# Mutating an antibody Fv against a DUF433 protein

An aspartate on a short loop between two helices marks this site, with a cluster of glutamates just after it and some hydrophobic helix surface before it. The target is a DUF433 domain-containing protein from Chloroflexota, and the binder is an antibody Fv with heavy (HC) and light (LC) chains. All structures and binding effects here are computed, and none is measured.

Target sequence: MTIERTTHPYIIRNTAIYAGEPIIEGTRTTVRHVILLFQSGQDPEEIADSQHLSLAQVYDAISYFYDHEEEIRHYISHGE

Starting design: VH: EVQLVESGGGLVQPGGSLRLSCAASGYLSDDFFLHWVRQAPGKGLEWVGMIYWKYLFPRFNPNFKDRFTISADTSKNTAYLQMNSLRAEDTAVYYCATSTTTKNAMDYWGQGTLVTVSS VL: DIQMTQSPSSLSASVGDRVTITCKSSQSIYSIFRKRNKLAWYQQKPGKAPKLLIYWASTLQSGVPSRFSGSGSGTDFTLTISSLQPEDFATYYCQQSYGSSWTFGQGTKVEIK

The predicted pose of the binder on its target:
Amino acid sequence: MTIERTTHPYIIRNTAIYAGEPIIEGTRTTVRHVILLFQSGQDPEEIADSQHLSLAQVYDAISYFYDHEEEIRHYISHGE
Amino acid sequence: EVQLVESGGGLVQPGGSLRLSCAASGYLSDDFFLHWVRQAPGKGLEWVGMIYWKYLFPRFNPNFKDRFTISADTSKNTAYLQMNSLRAEDTAVYYCATSTTTKNAMDYWGQGTLVTVSS
Amino acid sequence: DIQMTQSPSSLSASVGDRVTITCKSSQSIYSIFRKRNKLAWYQQKPGKAPKLLIYWASTLQSGVPSRFSGSGSGTDFTLTISSLQPEDFATYYCQQSYGSSWTFGQGTKVEIK
Repeated sequence: MTIERTTHPYIIRNTAIYAGEPIIEGTRTTVRHVILLFQSGQDPEEIADSQHLSLAQVYDAISYFYDHEEEIRHYISHGE
Repeated sequence: EVQLVESGGGLVQPGGSLRLSCAASGYLSDDFFLHWVRQAPGKGLEWVGMIYWKYLFPRFNPNFKDRFTISADTSKNTAYLQMNSLRAEDTAVYYCATSTTTKNAMDYWGQGTLVTVSS
Repeated sequence: DIQMTQSPSSLSASVGDRVTITCKSSQSIYSIFRKRNKLAWYQQKPGKAPKLLIYWASTLQSGVPSRFSGSGSGTDFTLTISSLQPEDFATYYCQQSYGSSWTFGQGTKVEIK
């Protein structure tokens, strides 16, 4: 397995988890999943509450999305 | 001012499918949600789900798992409720309604369309 | 899912009476981000769509008479009609919008004597 850190302090890739899709470190929660919840209209505090994440983790995932929109939109379009 | 008109209701047999439409007149901005809410005869209100106009991504009441989908066509200013594997207990008036990200409450409602699931 | 429980399920009152309906959520619906309770009240008359009365627990919707008011916080909420009018005969629903699923209370039927 290979762990790849990103420029976002809470976001990593692990080749053993979802084939290296960006996740929140220490979890199996993808940036894609956080963005889908955000795009369904949930406020960040509600996402944090329901996903058992800190606000910092949720906002970092949202920030990662805006730095990497094409990548995450690809996962949204082709994910299960 | 937003006006909503539901259509597509009618009589359908158990196991059948039906697609409801909610046509909005007036401009729906990026901050709008379009909801489906149903009410069985003599019963209370039940939230079915919604679609966020900005991203066109829906949320559902889990009680409708895999049977109902919500979509929209922004060029027609219209949302849809696709209902599959219909059961007698799905008999209800189906309303569409809108809310905003700043109120989080449904301030505009359509008149409803009746769906009857019966042999 | 956040469950919403209304009390009473029905009541009967005279024109001019003060009417109180309560709504309890199974968990807090207070949004720290928005500094608001995500609770709404609706009125529904027979054969008609629901009408929004109050949002954010206590904010009166435009065009709604001032005899309607909302209060409460966290899990306990109240709709008050200060002086019941004949046109207030209806069923009233509370509804939370904090959770990923929006849920309604079971309704309170208000009958005019």

Numbering is sequential along each chain. At the start, HC Phe33, Tyr52, Tyr55, Phe57 and Arg59 cover target Leu36 and Gln39 to Gly41, while LC CDR-L1 meets target Asp43, Glu45 and Glu46. Each variant is made from the working design, the best so far, and compared with it.

1. HC F33Y/R59G gives a poorer predicted binder. HC Phe33 originally rests on target Gly41, and HC Arg59 hydrogen-bonds to both the side chain and backbone of target Ser40. Glycine cannot replace those bonds, and tyrosine adds a hydroxyl that needs room. The variant has no reliable pose, and either mutation could be responsible.

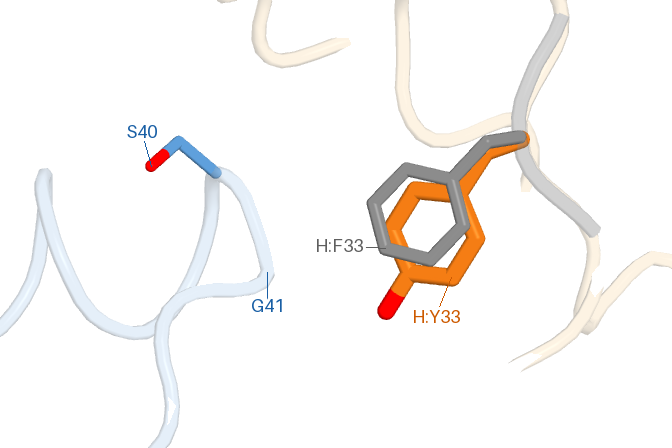
HC F33Y near target Ser40 and Gly41, overlaid on the earlier pose, with the old side chain gray, the new one orange and target residues blue. Dashes in these pictures mark polar contacts in a single prediction; the discussion ignores those that don't recur across predictions.

2. For HC F33Y/LC S31N, the predicted effect is negative. LC Ser31, in CDR-L1, starts with a hydrogen bond to target Glu45, which the longer asparagine may struggle to reproduce. Again the placement is uncertain. Sharing HC F33Y with the first variant makes that mutation a suspect, without isolating it.

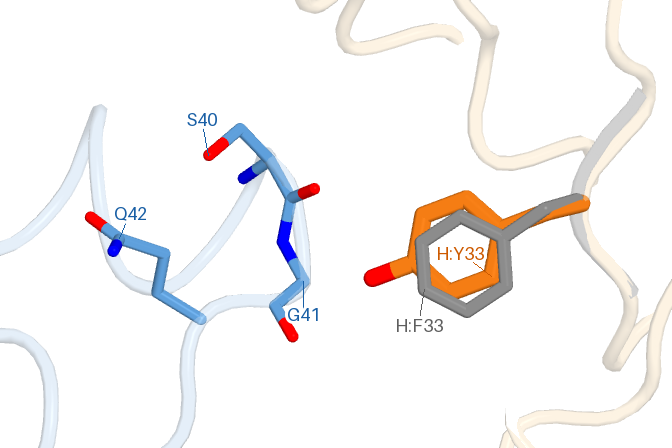
HC F33Y overlaid on the earlier pose, with target Ser40, Gly41 and Gln42.

3. HC K103I/LC I32L leaves predicted binding about the same. HC position 103, in CDR-H3, makes no lasting contact as either residue. LC position 32 bonds to target Glu45 through its own backbone, which leucine does too. Elsewhere, HC packing moves from target Gly41 toward Ser40. The starting sequence remains the working design.

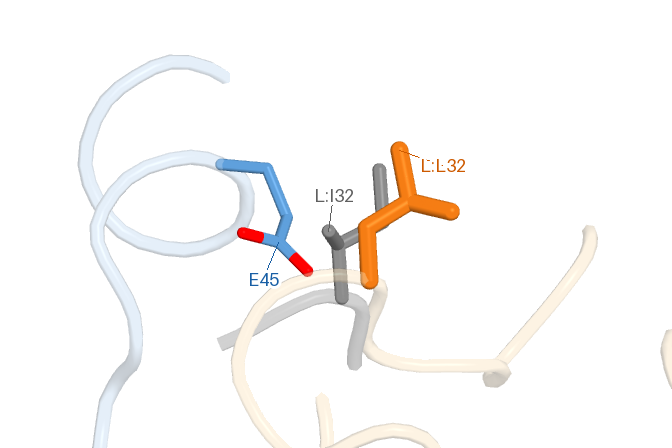
LC I32L beside target Glu45, with the old binder overlaid on the new pose.

4. LC K38H is a poorer predicted binder. LC Lys38, in CDR-L1, forms salt bridges with both target Asp43 and Glu46. Histidine is shorter and mostly uncharged at neutral pH, so it probably cannot serve this acidic pair. No dependable pose emerges to confirm that reading.

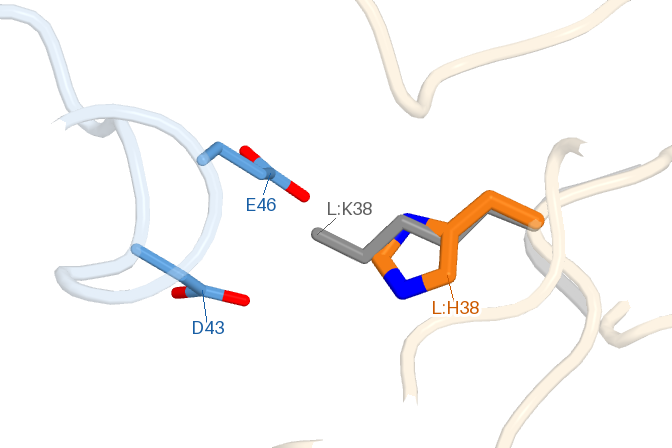
LC K38H overlaid on the earlier pose, with target Asp43 and Glu46.

5. The predicted effect of LC F33Y/S100G is positive. LC Phe33 lies against target Asp43 and Glu45, whereas Tyr33 lies against Phe38, Asp43 and Pro44 and keeps the backbone bond to Glu45. Phenylalanine and proline are natural partners for an aromatic ring. LC position 100, in CDR-L3, only grazes target Gln42 before and after. The contacts point toward the tyrosine, though this pair cannot establish that. Both mutations enter the working design.

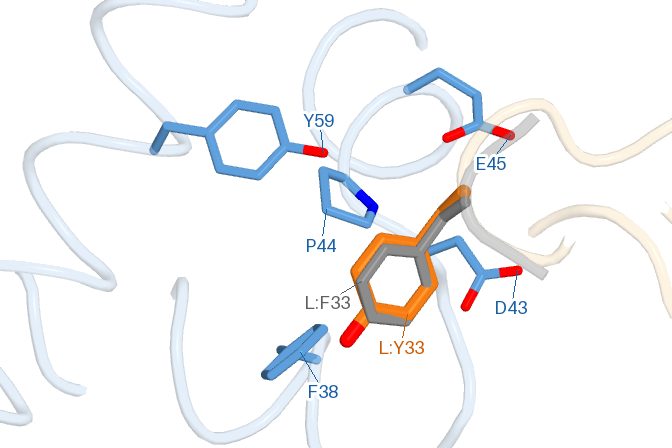
LC F33Y with target Phe38, Asp43, Pro44, Glu45 and Tyr59, the old binder overlaid on the new pose.

6. HC F57N/LC Y33V yields a poorer predicted binder. HC Phe57, in CDR-H2, covers target Leu36, Leu37 and Ser40. Asparagine bonds to the Leu36 backbone and touches Gln39 and Ser40, but gives up packing on the leucines. LC Val33 keeps the backbone bond to target Glu45 while losing Phe38, Asp43 and Pro44. Two rings go at once, and the new polar contacts apparently do not make up for them.

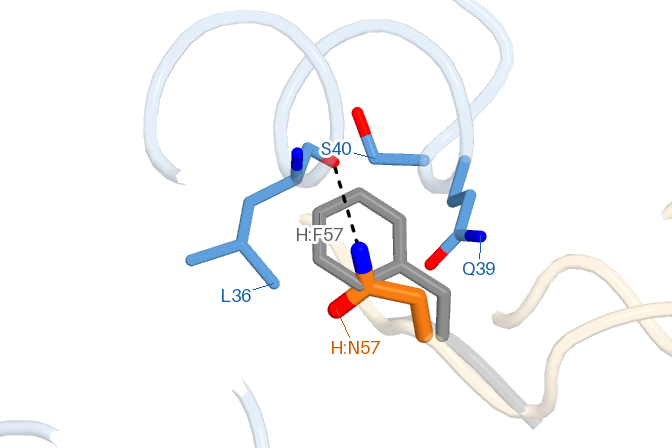
HC F57N with target Leu36, Gln39 and Ser40, the old binder overlaid on the new pose.

7. With HC T101Q/N104L, the predicted effect is positive. In CDR-H3, HC Thr101 only brushes target Gly41, while the longer glutamine reaches the backbone of target Gln39 and forms a hydrogen bond. HC position 104 goes from no stable contact to a light touch on target Gly41. LC Ser31 loses its bond to target Glu45. The new glutamine bond is a plausible source of the gain, but the mutations are not separated, and both are kept.

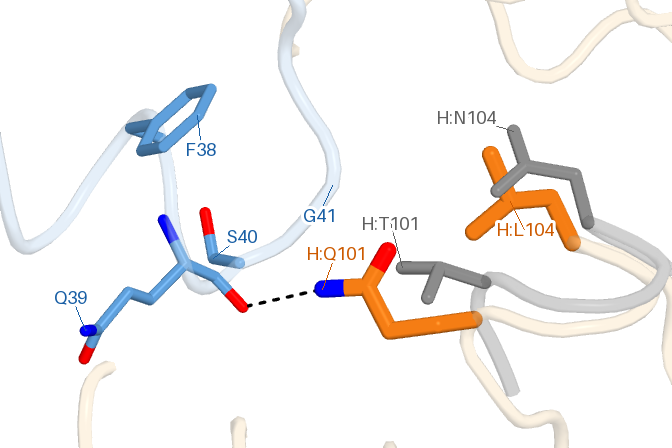
HC T101Q/N104L near target Phe38, Gln39, Ser40 and Gly41.

8. LC K38H, tried on the updated working design, has a strongly negative predicted effect. Here LC Lys38 bonds to the target Gly41 backbone as well as pairing with Asp43 and Glu46. Histidine merely leans on Gly41. The pose shifts, and although new hydrogen bonds form elsewhere, HC Tyr52, Tyr55 and Phe57 lose contacts with target Gln39 and Ser40. The lysine thus seems to help position the whole Fv.

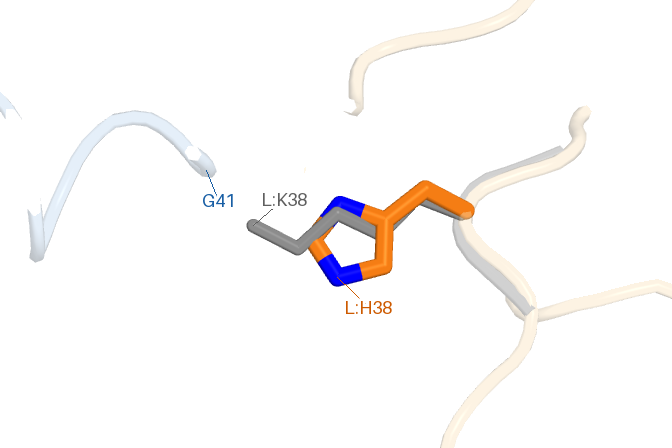
LC K38H beside target Gly41, with the old binder overlaid on the new pose.

9. LC S31Y/I32F is a much poorer predicted binder. LC Ser31, by now bonded to target Asp43, becomes a tyrosine that meets Glu46 and Asp49 instead. LC Phe32 loses the backbone bond to target Glu45, and the Fv takes a different pose. Two bulky rings may not fit where CDR-L1 runs so close to the target.

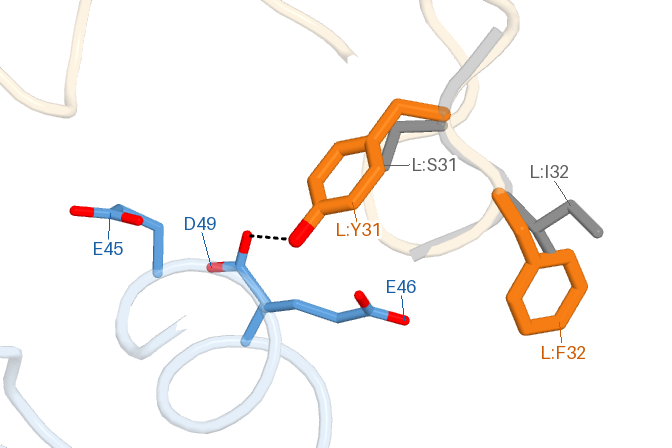
LC S31Y/I32F with target Glu45, Glu46 and Asp49, the old binder overlaid on the new pose.

10. HC Y52L makes a better predicted binder. In CDR-H2, HC Tyr52 touches target Gln39 and Ser40, while leucine touches only Gln39. Neighboring HC Met50 now reaches target Ser40, and HC Tyr55 loses a hydrogen bond to target Gln39. The smaller side chain may let the loop settle more comfortably, though the contacts alone do not explain the gain. Leucine joins the working design.

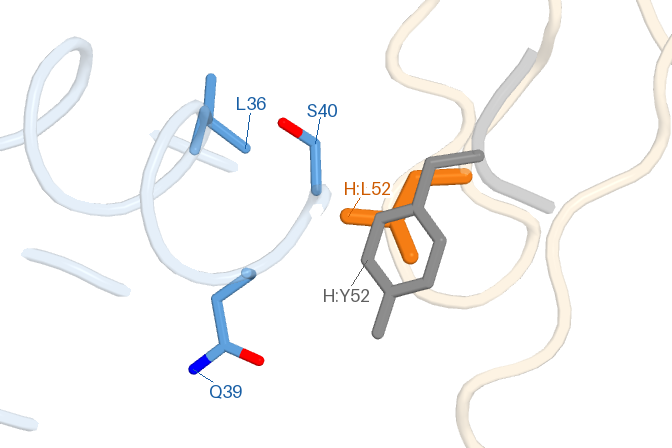
HC Y52L near target Leu36, Gln39 and Ser40.

11. The predicted effect of HC L52Y/LC I32L is negative. The restored tyrosine still meets target Gln39, but HC Met50 leaves target Ser40. New contacts from HC Phe57 to target His33 and from HC Arg59 to the target Ser40 backbone evidently do not compensate. LC Leu32 retains its backbone bond, so the result fits a preference for leucine at HC position 52.

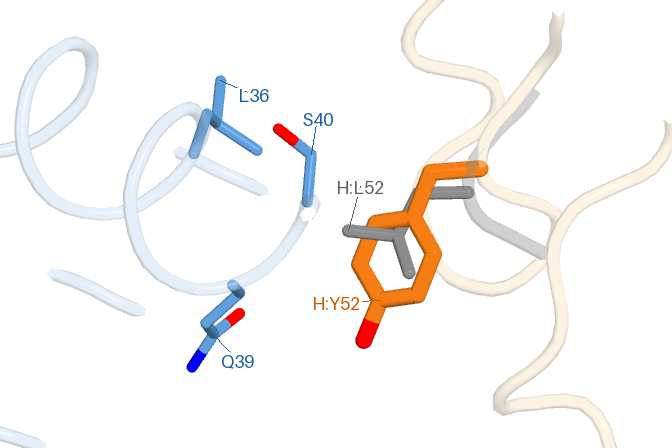
HC L52Y near target Leu36, Gln39 and Ser40.

12. LC I32L/K38H produces a far poorer predicted binder. The pose is too uncertain to show what becomes of the LC position 32 bond to target Glu45 or the LC Lys38 bonds to target Gly41, Asp43 and Glu46. Histidine is the likely cause, since it is unfavorable alone in variants 4 and 8.

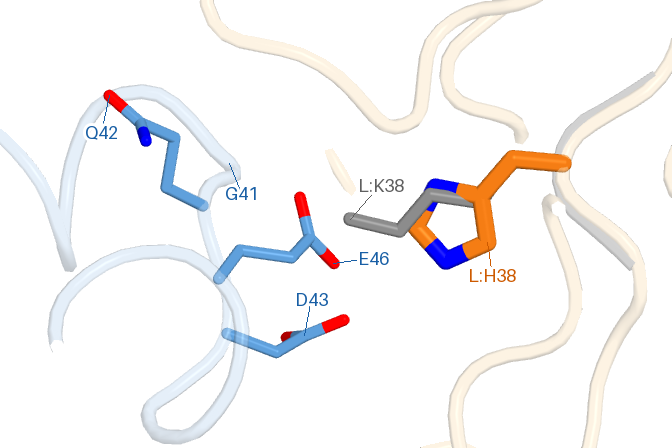
LC K38H overlaid on the earlier pose, with target Gly41, Gln42, Asp43 and Glu46.

13. For HC Y55W/LC G100S, the predicted effect is roughly neutral. HC Tyr55, in CDR-H2, sits against target Leu36, Gln39 and Ile76 and hydrogen-bonds to Arg73. Tryptophan keeps Leu36 and Ile76, lies against Arg73 and bonds to Gln39 instead. LC Ser100 still only grazes target Gln42. LC Gly99 loses its backbone bond to target Glu46, while HC Leu52 and Arg59 gain contacts around target Ser40. The working design is unchanged.

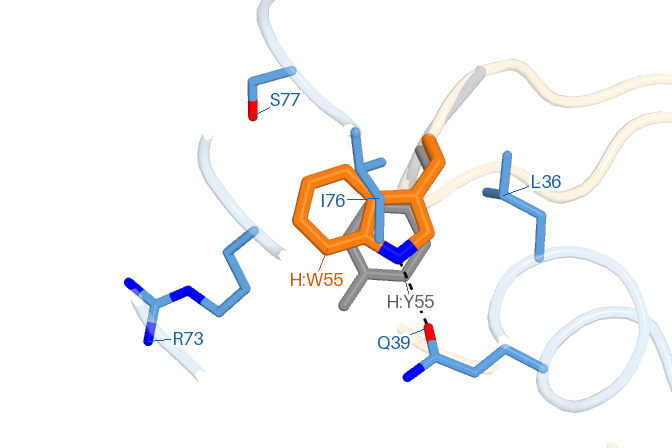
HC Y55W among target Leu36, Gln39, Arg73 and Ile76.

14. HC Y55W alone is neither a better nor a poorer predicted binder. It again trades the hydrogen bond to target Arg73 for one to Gln39 while covering Leu36 and Ile76. Either large ring with a polar group seems to suit this patch, and tyrosine stays. Comparison with variant 13 also suggests that LC position 100 matters little.

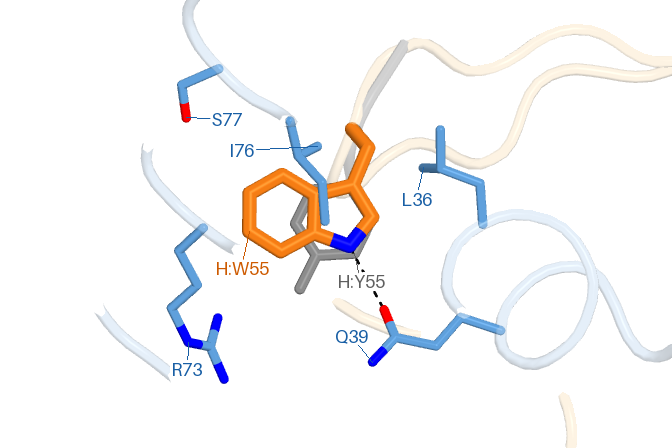
HC Y55W with target Leu36, Gln39, Arg73, Ile76 and Ser77.

15. LC I32L by itself has essentially no predicted effect. The backbone bond to target Glu45 survives the exchange of similarly sized side chains, and isoleucine is retained. This supports attributing the loss in variant 11 to HC L52Y, and that in variant 12 to LC K38H.

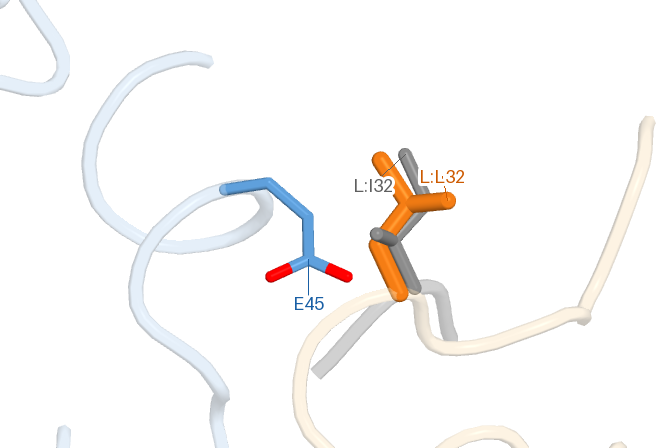
LC I32L beside target Glu45.

16. HC Y55G/LC S31N has a strongly negative predicted effect. Glycine removes the ring that spans target Leu36, Gln39, Arg73 and Ile76, and asparagine alters the residue bonded to target Asp43. No credible pose is found. Losing the ring is a likely cost, but LC S31N also appears in the poorer variant 2, so the blame cannot be assigned.

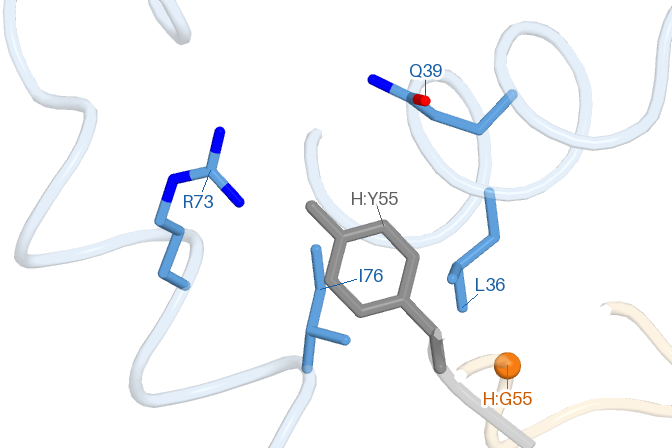
HC Y55G overlaid on the earlier pose, with target Leu36, Gln39, Arg73 and Ile76.

The best design overall is variant 10, carrying HC Y52L/T101Q/N104L and LC F33Y/S100G. It is a far better predicted binder than the start, and its interface is modelled with confidence.

Final design: VH: EVQLVESGGGLVQPGGSLRLSCAASGYLSDDFFLHWVRQAPGKGLEWVGMILWKYLFPRFNPNFKDRFTISADTSKNTAYLQMNSLRAEDTAVYYCATSTQTKLAMDYWGQGTLVTVSS VL: DIQMTQSPSSLSASVGDRVTITCKSSQSIYSIYRKRNKLAWYQQKPGKAPKLLIYWASTLQSGVPSRFSGSGSGTDFTLTISSLQPEDFATYYCQQSYGGSWTFGQGTKVEIK

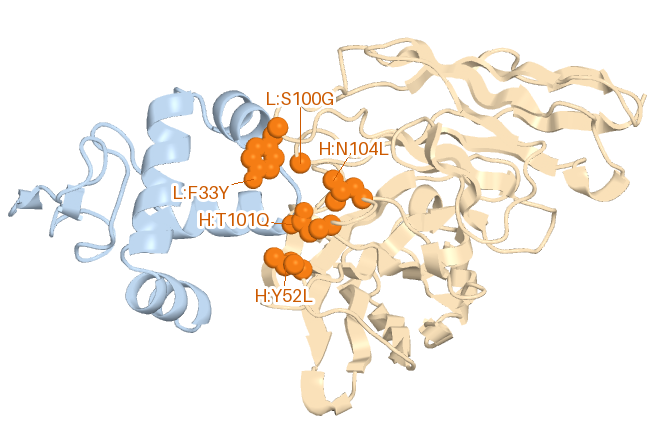
The final complex, with the target pale blue, the binder pale orange and side chains that differ from the start as orange spheres.

On the acidic side of this target, the predictions favor a long, positive side chain, LC Lys38, bridging target Asp43 and Glu46, with LC Arg34 also pairing with Asp43. They favor a CDR-L1 backbone held close to target Glu45, with serine at LC position 31, isoleucine or leucine at 32, and tyrosine at 33 against target Phe38 and Pro44.

On the hydrophobic side, they favor tyrosine or tryptophan at HC position 55 over target Leu36 and Ile76, and probably phenylalanine at HC 57 over target Leu36 and Leu37. Beside target Gln39, leucine is preferred to tyrosine at HC 52, and HC Gln101, gained together with Leu104, supplies a bond to the target backbone.

The clearest thing to avoid is histidine at LC position 38. On evidence from paired mutations only, the predictions also disfavor crowding LC 31 and 32 with rings, stripping the rings from HC 55, HC 57 or LC 33, and tyrosine at HC 33.